The target is an isochorismatase-like domain-containing protein from Actinomycetes. The site of interest is a patch of loops and helical segments where nonpolar side chains sit among polar and charged groups.

Target sequence: MGSNPRVEAPYDLSTDHTVLLGVDFQQGFGDGAWEHTPDATAAIARFREAAQSWRAAGGRVVMCREIYYPSDYPGPDGEPIAEVVEHHPLMSGRANAEFHPDLVEPDDVVMRKTGFSAVAAGNLLEILAENGWDTVVMGGLTTPICVGTTSDGLSMAGIKVVILEDACASQPFDGFTAQDAHAFALARFRYLFGQTLTTGEFRTQVGR

Starting minibinder, 68 residues: MSDEELKERVRQLVKRLAKEELARQGRGEAKVWVIVVIENNKLIIYVVVDGQPADEIEITKEEGKALL

Modelled complex:
Amino acid sequence: MGSNPRVEAPYDLSTDHTVLLGVDFQQGFGDGAWEHTPDATAAIARFREAAQSWRAAGGRVVMCREIYYPSDYPGPDGEPIAEVVEHHPLMSGRANAEFHPDLVEPDDVVMRKTGFSAVAAGNLLEILAENGWDTVVMGGLTTPICVGTTSDGLSMAGIKVVILEDACASQPFDGFTAQDAHAFALARFRYLFGQTLTTGEFRTQVGR
Amino acid sequence: MSDEELKERVRQLVKRLAKEELARQGRGEAKVWVIVVIENNKLIIYVVVDGQPADEIEITKEEGKALL
């Protein structure tokens, strides 16, 4: 298995076949939040700017979040397990599960996932197929986890993927800073599957 | 009133009201579960009917006390 070629022509990001995806921009991810993500505020700001430009150009946005309902956790008699409902940080109605403010607009598609990957644990591929979208530009939280598993799933399904590198952020891991984990996840993605852009580069292309 | 007492009294009230409403709809045999969680200064009230989400209500602790 040799090196993967990493030089490709820039993907065509025309709004007629491209969608902008925000992964898990939820209040549970942040500096000192439930999932400590020190650079989340900057990533959110970059995504907000990208989405503003994209919508102004007529582009569509999908916002996904990981969220659970009591009925996802039935006990022996079908009654939801109260202990799980009380302590699950991403239960519907809990602050952690809510989107960060001023990200979701009425025309956006909002989708739910019940695991890391919006492909494996959500209906993202169905949404893409229904709308004729074969290209995804994405940002989200966190870079190696929900962003990484979703971008892997999209790429393996034949979807062209661009990750907005400054609109993602990671938690730290044992022996790796948040920034190291983020950078590695992007490097892995570029090696295996697709392209990255800054939000500035993306917005410049959208403005053309 | 303790947070635990508040939760239980609100849970019982909401369960009774939900059962009464379902009975008026001809669904008196439906199984109703109510779970109340306190987060910060708010009550989050989950109503599940026959294993499916039916309602999710967020009120302040003061509003919850006022219902009782």

The patch takes in target residues Tyr69 to Ser71, much of Asp77 to Glu86, and Met91 to Ala95. All structures and binding effects here are computed predictions, not experimental findings. Each variant is made from and compared with the reference, meaning the best design so far. Initially that is the starting design, which cannot be placed reliably on the target.

## E58H

Binder Glu58, on the third strand, becomes histidine. Without a reliable starting pose, the glutamate has no contacts to describe. Against the target, the E58H variant is predicted to perform better than the reference, and it takes over that role.

The binder now has a defined pose, with His58 resting against target Gly93. Removing a negative charge or laying a ring against the glycine backbone may help, though this small contact hardly explains the whole change.

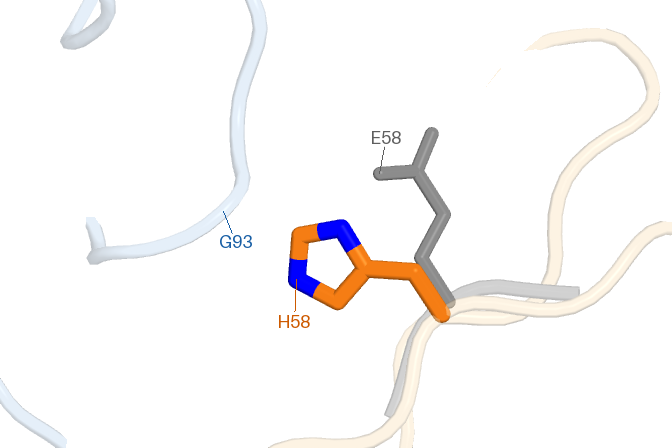
E58H near target Gly93, with the old side chain in gray, the new one in orange and target residues in blue. Each close-up shows one of several predicted models, with close polar atoms joined by dashes; only those that persist from model to model count as bonds in the text.

## P53D

Binder Pro53, a third-strand residue lying against target Tyr69, becomes aspartate. For P53D, the computed verdict on binding is strongly favorable, and the substitution is carried forward.

Asp53 fits against target Ser71 and hydrogen bonds to its backbone and side chain. Elsewhere, binder Ile35 reaches target Ala82, while binder Val37 and Tyr46 lose packing against target Val85 and Ser92, respectively. The likely benefit is that a carboxylate accepts hydrogen bonds, which a proline ring cannot do.

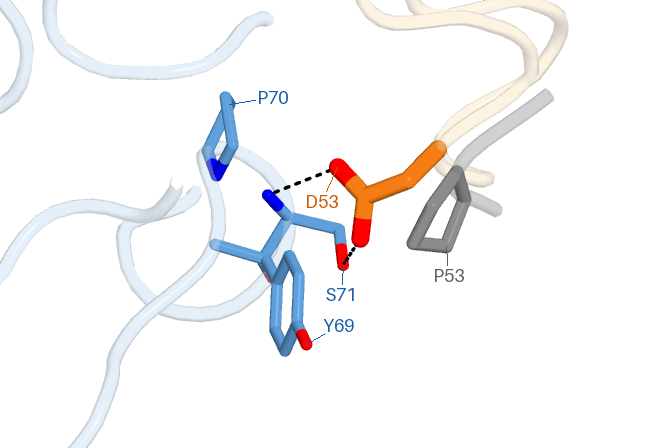
P53D with target Tyr69, Pro70 and Ser71.

## E56Y

Also on the third strand, binder Glu56 sits against target Ser92 and hydrogen bonds to it and to the Gly93 backbone. With tyrosine here, the prediction is a worse binder, so the reference stands.

Tyr56 covers target Ser92 and Gly93 and hydrogen bonds to Glu98. Binder Tyr46 regains packing on target Ser92, and binder His58 bonds to the Gly93 backbone. These gains apparently do not repay the loss of the glutamate's own hydrogen bonds to that loop.

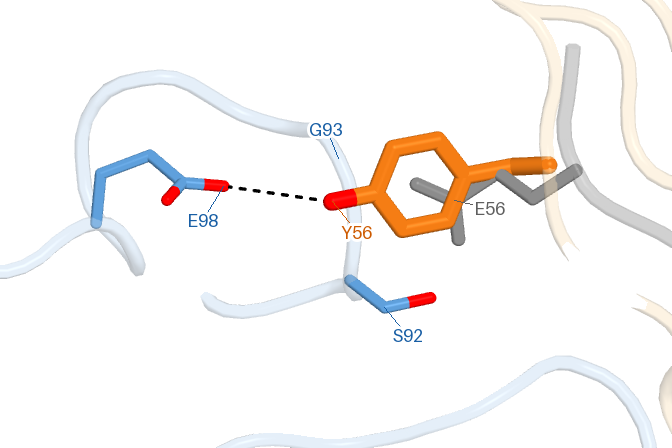
E56Y with target Ser92, Gly93 and Glu98.

## D53F

Phenylalanine replaces binder Asp53, the hydrogen-bonding partner of target Ser71. It would seem that D53F leaves predicted affinity lower, and it is not kept.

The ring lies against target Tyr69 and Pro70 but cannot supply the bonds to Ser71. Target Gly93 also loses its contact with binder Ile44 and its hydrogen bond with binder Glu56. Nonpolar surface looks like a poor trade for a polar match here.

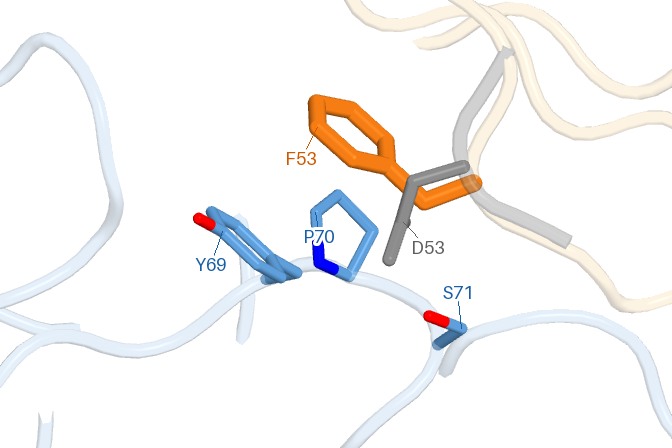
D53F beside target Tyr69, Pro70 and Ser71.

## E56G

Glycine removes the side chain with which binder Glu56 engages target Ser92 and Gly93. In modelled binding, the E56G variant underperforms the reference.

Gly56 only grazes target Ser92. Binder Tyr46 picks up packing there, but binder Ile44 loses target Gly93. The missing hydrogen bonds are again the probable cause, and glycine's flexibility may also loosen the strand.

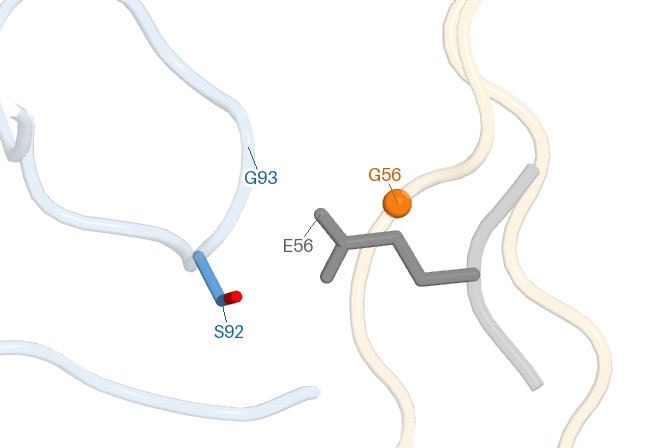
E56G with target Ser92 and Gly93.

## D53S

Binder Asp53, nestled against target Ser71 and bonded to it, becomes the smaller, uncharged serine. This variant is expected to associate with the target less readily than the reference.

Ser53 still hydrogen bonds to the backbone and side chain of target Ser71, but no longer fits closely against it, and binder Ile44 loses target Gly93. Hydrogen bonding alone therefore seems insufficient, and aspartate's size or charge probably matters too.

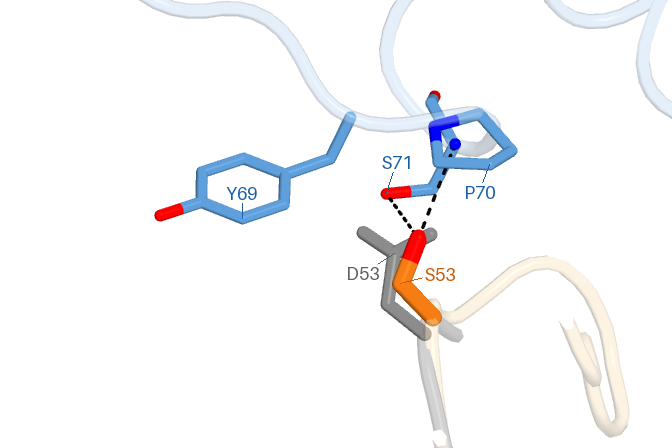
D53S next to target Tyr69, Pro70 and Ser71.

## W33I+Y46E

Binder Trp33 becomes isoleucine and binder Tyr46 becomes glutamate. From the first strand, the tryptophan spans target Pro70, Glu79, Pro80, Ala82 and Val85. From the second, the tyrosine contacts target Pro70, Val85 and Met91 and hydrogen bonds to the Ser92 backbone. Against the target, this variant is predicted to perform far worse than the reference.

No reliable pose remains from which to read contacts. Putting a charge among nonpolar residues is plausibly costly, but the effects of the two substitutions cannot be separated.

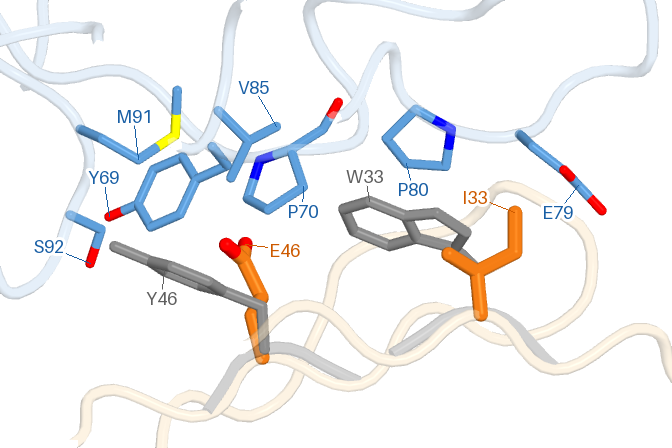
W33I+Y46E laid onto the earlier design's pose, with target residues including Pro70, Pro80, Val85 and Met91.

## V48L

Binder Val48, on the second strand, touches target Pro70 and Pro80 and is lengthened to leucine. Looking at V48L, the predicted binding verdict is about neutral, and the reference keeps valine.

Leu48 holds on to the prolines and also reaches target Ser71, while binder Val37 regains target Val85. Either aliphatic side chain seems to cover the proline rings adequately, and the added contacts bring no clear benefit.

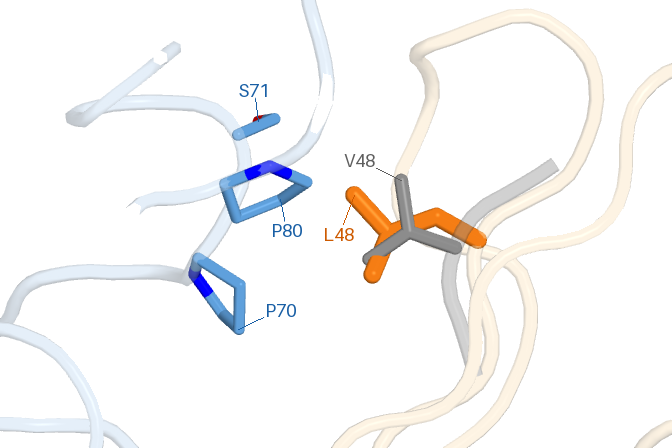
V48L with target Pro70, Ser71 and Pro80.

## W33L+E39T

On the first strand, binder Trp33 becomes leucine and binder Glu39 becomes threonine. The tryptophan covers the target surface around Pro70, Pro80 and Val85. The glutamate lies along target Arg94 and Ala95, forming a salt bridge with the arginine and a hydrogen bond to the alanine backbone. The prediction for W33L+E39T is a much worse binder.

Leu33 retains only target Pro80, and Thr39 scarcely reaches target Arg94. Weakening the strand's hold at both ends probably explains the drop, though neither substitution can be blamed alone.

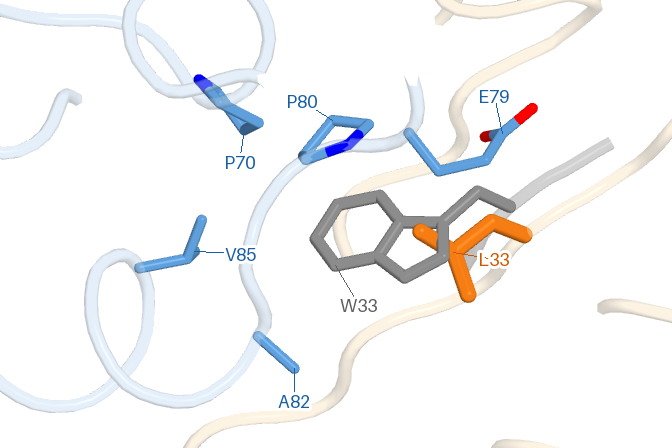
W33L with target Pro70, Glu79, Pro80, Ala82 and Val85.

## D53A

Alanine strips binder Asp53 of the carboxylate that bonds to target Ser71. D53A appears to leave computed affinity lower than that of the reference.

Ala53 makes only glancing contact with target Ser71, and binder Ile44 again loses target Gly93. Aspartate now outranks proline, phenylalanine, serine and alanine, plausibly because it alone combines hydrogen bonding with a close fit at Ser71.

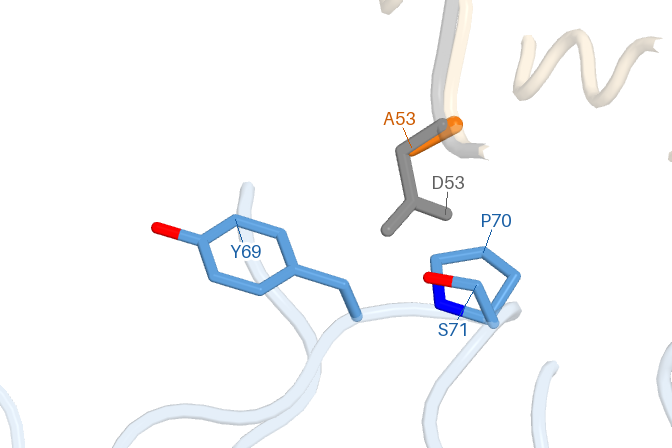
D53A alongside target Tyr69, Pro70 and Ser71.

## W33S+K65E

Binder Trp33, spread across target Pro70, Glu79, Pro80, Ala82 and Val85, becomes serine. Binder Lys65, on the second helix and without lasting target contact, becomes glutamate. In predicted binding, this variant outperforms the reference, and both substitutions are carried forward.

Ser33 touches target Pro80 and hydrogen bonds to target Glu79. The backbone of binder Gly51 also bonds to that glutamate, and binder Ile35 reaches target Glu86. A small hydroxyl may suit the Glu79 carboxylate better than a bulky ring does. Glu65 makes no lasting contact either, but it could act through overall charge or helix stability, so the credit stays with the pair.

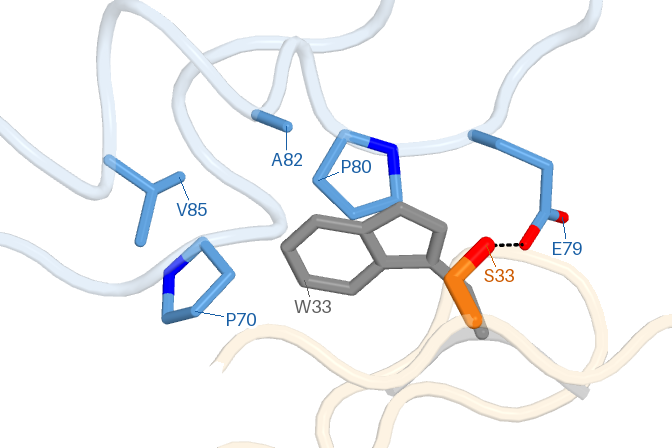
W33S with target Pro70, Glu79, Pro80, Ala82 and Val85.

## G51E

Binder Gly51, a loop residue whose backbone bonds to target Glu79, becomes glutamate. The G51E variant is modelled as associating less readily than the reference, so glycine stays.

Glu51 leans on target Gly78, and the backbone hydrogen bond is gone. Binder Ser33, Ile35 and Val48 lose packing against target Pro80, Glu86 and Pro70, respectively. The loop may need glycine's conformational freedom, and a new negative charge near target Asp77 and Glu79 may be repelled.

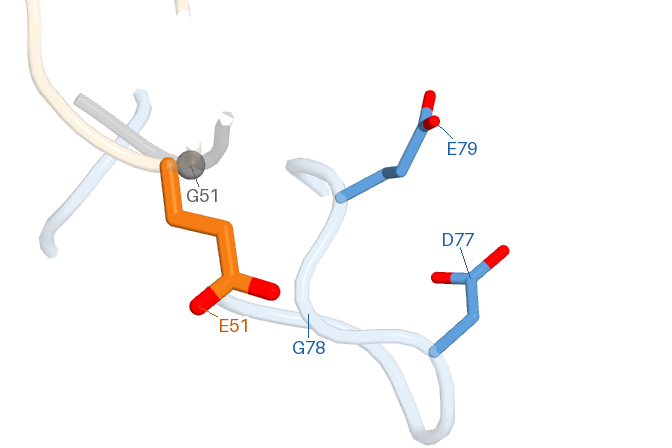
G51E with target Asp77, Gly78 and Glu79.

## Y46L

Leucine replaces binder Tyr46, which meets target Pro70, Val85 and Met91 and bonds to the Ser92 backbone. Against the target, Y46L is predicted to perform far worse than the reference.

Leu46 keeps target Pro70 and Met91 but loses Val85 and the hydrogen bond. Since this substitution comes alone, it suggests that hydrophobicity is not enough here. Tyrosine probably suits the spot because its ring spans the nonpolar surface while its hydroxyl can reach the backbone beyond.

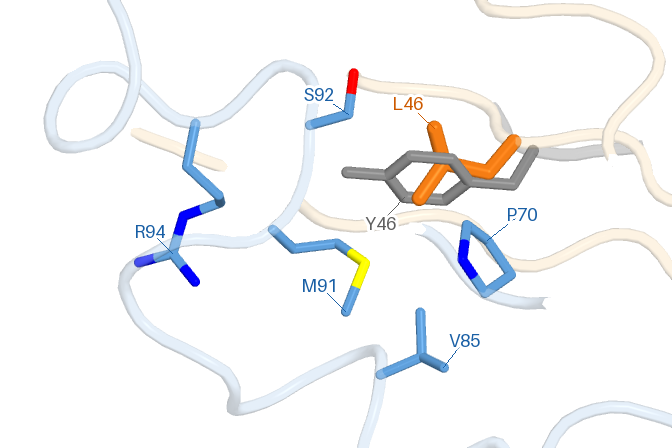
Y46L with target Pro70, Val85, Met91, Ser92 and Arg94.

## E39M

Binder Glu39, which pairs with target Arg94 and bonds to the Ala95 backbone, becomes methionine. For E39M, the modelled binding verdict is unfavorable.

Met39 still lies along target Arg94, but without the salt bridge or any hold on Ala95. Binder Ser33 trades its hydrogen bond to target Glu79 for simple packing and loses Pro80, and binder Ile35 loses target Glu86. Binder Tyr46 gains a hydrogen bond to target Arg94, and binder Asp53 touches target Tyr69, yet these apparently cannot replace the charge pairing.

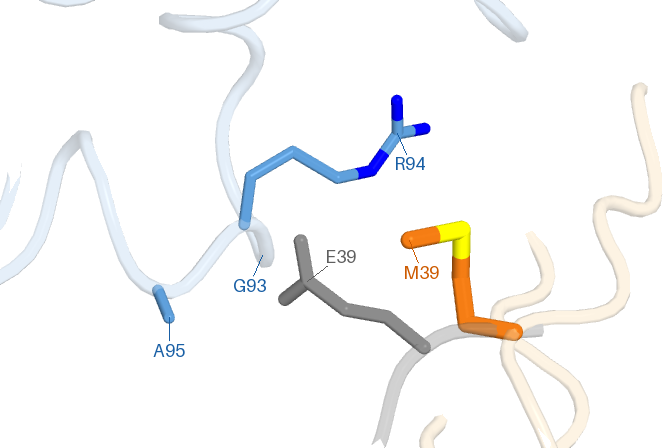
E39M with target Gly93, Arg94 and Ala95.

## Y46K+D53V

Binder Tyr46, which contacts target Pro70, Val85, Met91 and Ser92, becomes lysine. Binder Asp53, the partner of target Ser71, becomes valine. Together they give a much worse predicted binder.

The variant cannot be placed on the target with confidence. Lysine would bring charge to a nonpolar patch, and valine's side chain cannot hydrogen bond. Earlier single substitutions show that both positions are sensitive, but their shares of this loss are unknown.

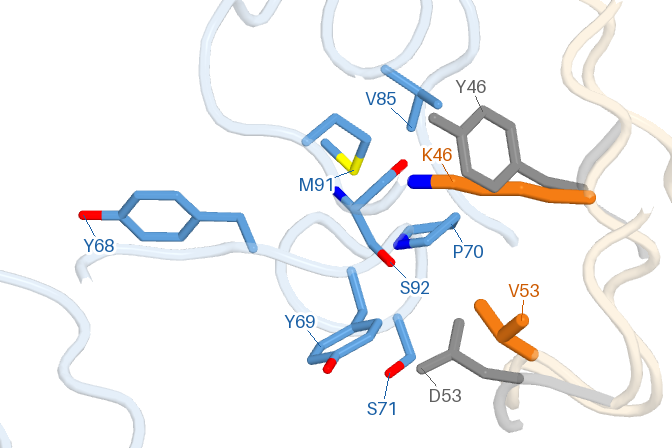
Y46K+D53V laid onto the earlier design's pose, with target residues including Pro70, Ser71, Val85 and Met91.

## E56T

Binder Glu56, bonded to target Ser92 and the Gly93 backbone, becomes threonine. It would seem that E56T leaves expected affinity lower, and the reference is unchanged.

Thr56 only brushes target Ser92, although binder His58 gains a hydrogen bond to the target's Gly93 backbone. Threonine is polar and comfortable in strands, so the likely problem is that it lacks glutamate's reach and carboxylate.

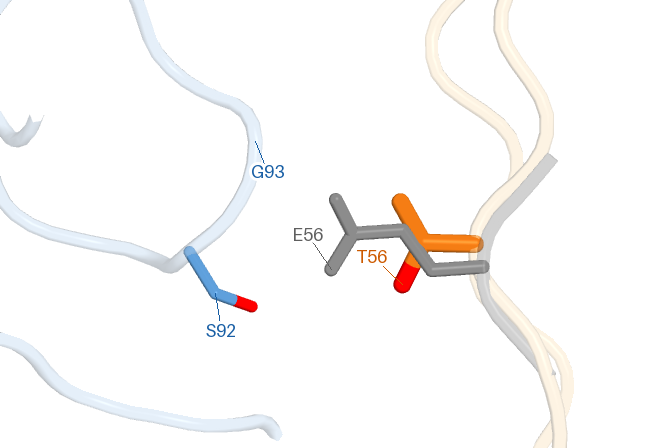
E56T beside target Ser92 and Gly93.

## What the target wants

The best design overall is the W33S+K65E variant, which carries W33S+P53D+E58H+K65E relative to the start. It is predicted to bind far better than the starting design, with a confidently modelled interface.

Final sequence: MSDEELKERVRQLVKRLAKEELARQGRGEAKVSVIVVIENNKLIIYVVVDGQDADEIHITKEEGEALL

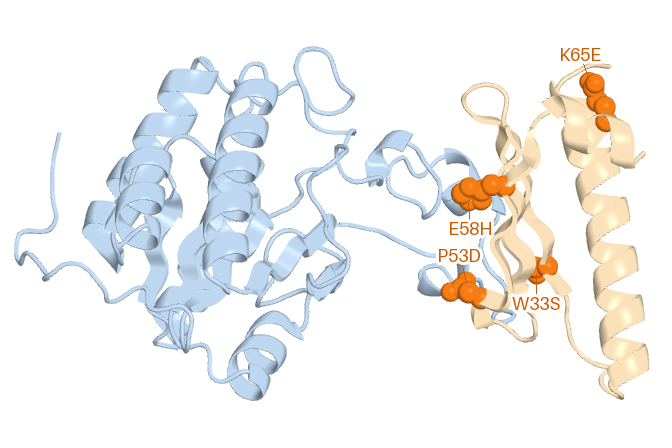
The whole final complex, with the target in pale blue, the binder in pale orange and side chains that differ from the start as orange spheres.

The predictions favor a three-stranded binder face with a nonpolar center. Binder position 46 does best as tyrosine, covering target Pro70, Val85 and Met91 while bonding to the Ser92 backbone. Valine or leucine serves at binder position 48, over target Pro70 and Pro80. Binder Ile35, Val37 and Ile44 add packing, and binder Lys31 bonds to the target's Asp77 backbone, though no variant tests these four.

Around that center, the predictions favor well-placed carboxylates on the binder: Asp53 for target Ser71, Glu56 for target Ser92 and Gly93, and Glu39 for target Arg94 and Ala95. Histidine is preferred to glutamate at binder position 58. Facing target Glu79, small hydrogen-bonding partners appear to suit, namely binder Gly51 and Ser33, although the serine is only ever tested together with K65E.

The changes to avoid, on these predictions, are replacing the binder's Tyr46 with leucine or probably any charged residue, exchanging its interface carboxylates for neutral side chains, and putting glutamate at position 51 beside the target's acidic loop. Extra contacts elsewhere do not make up for losing those specific polar pairings.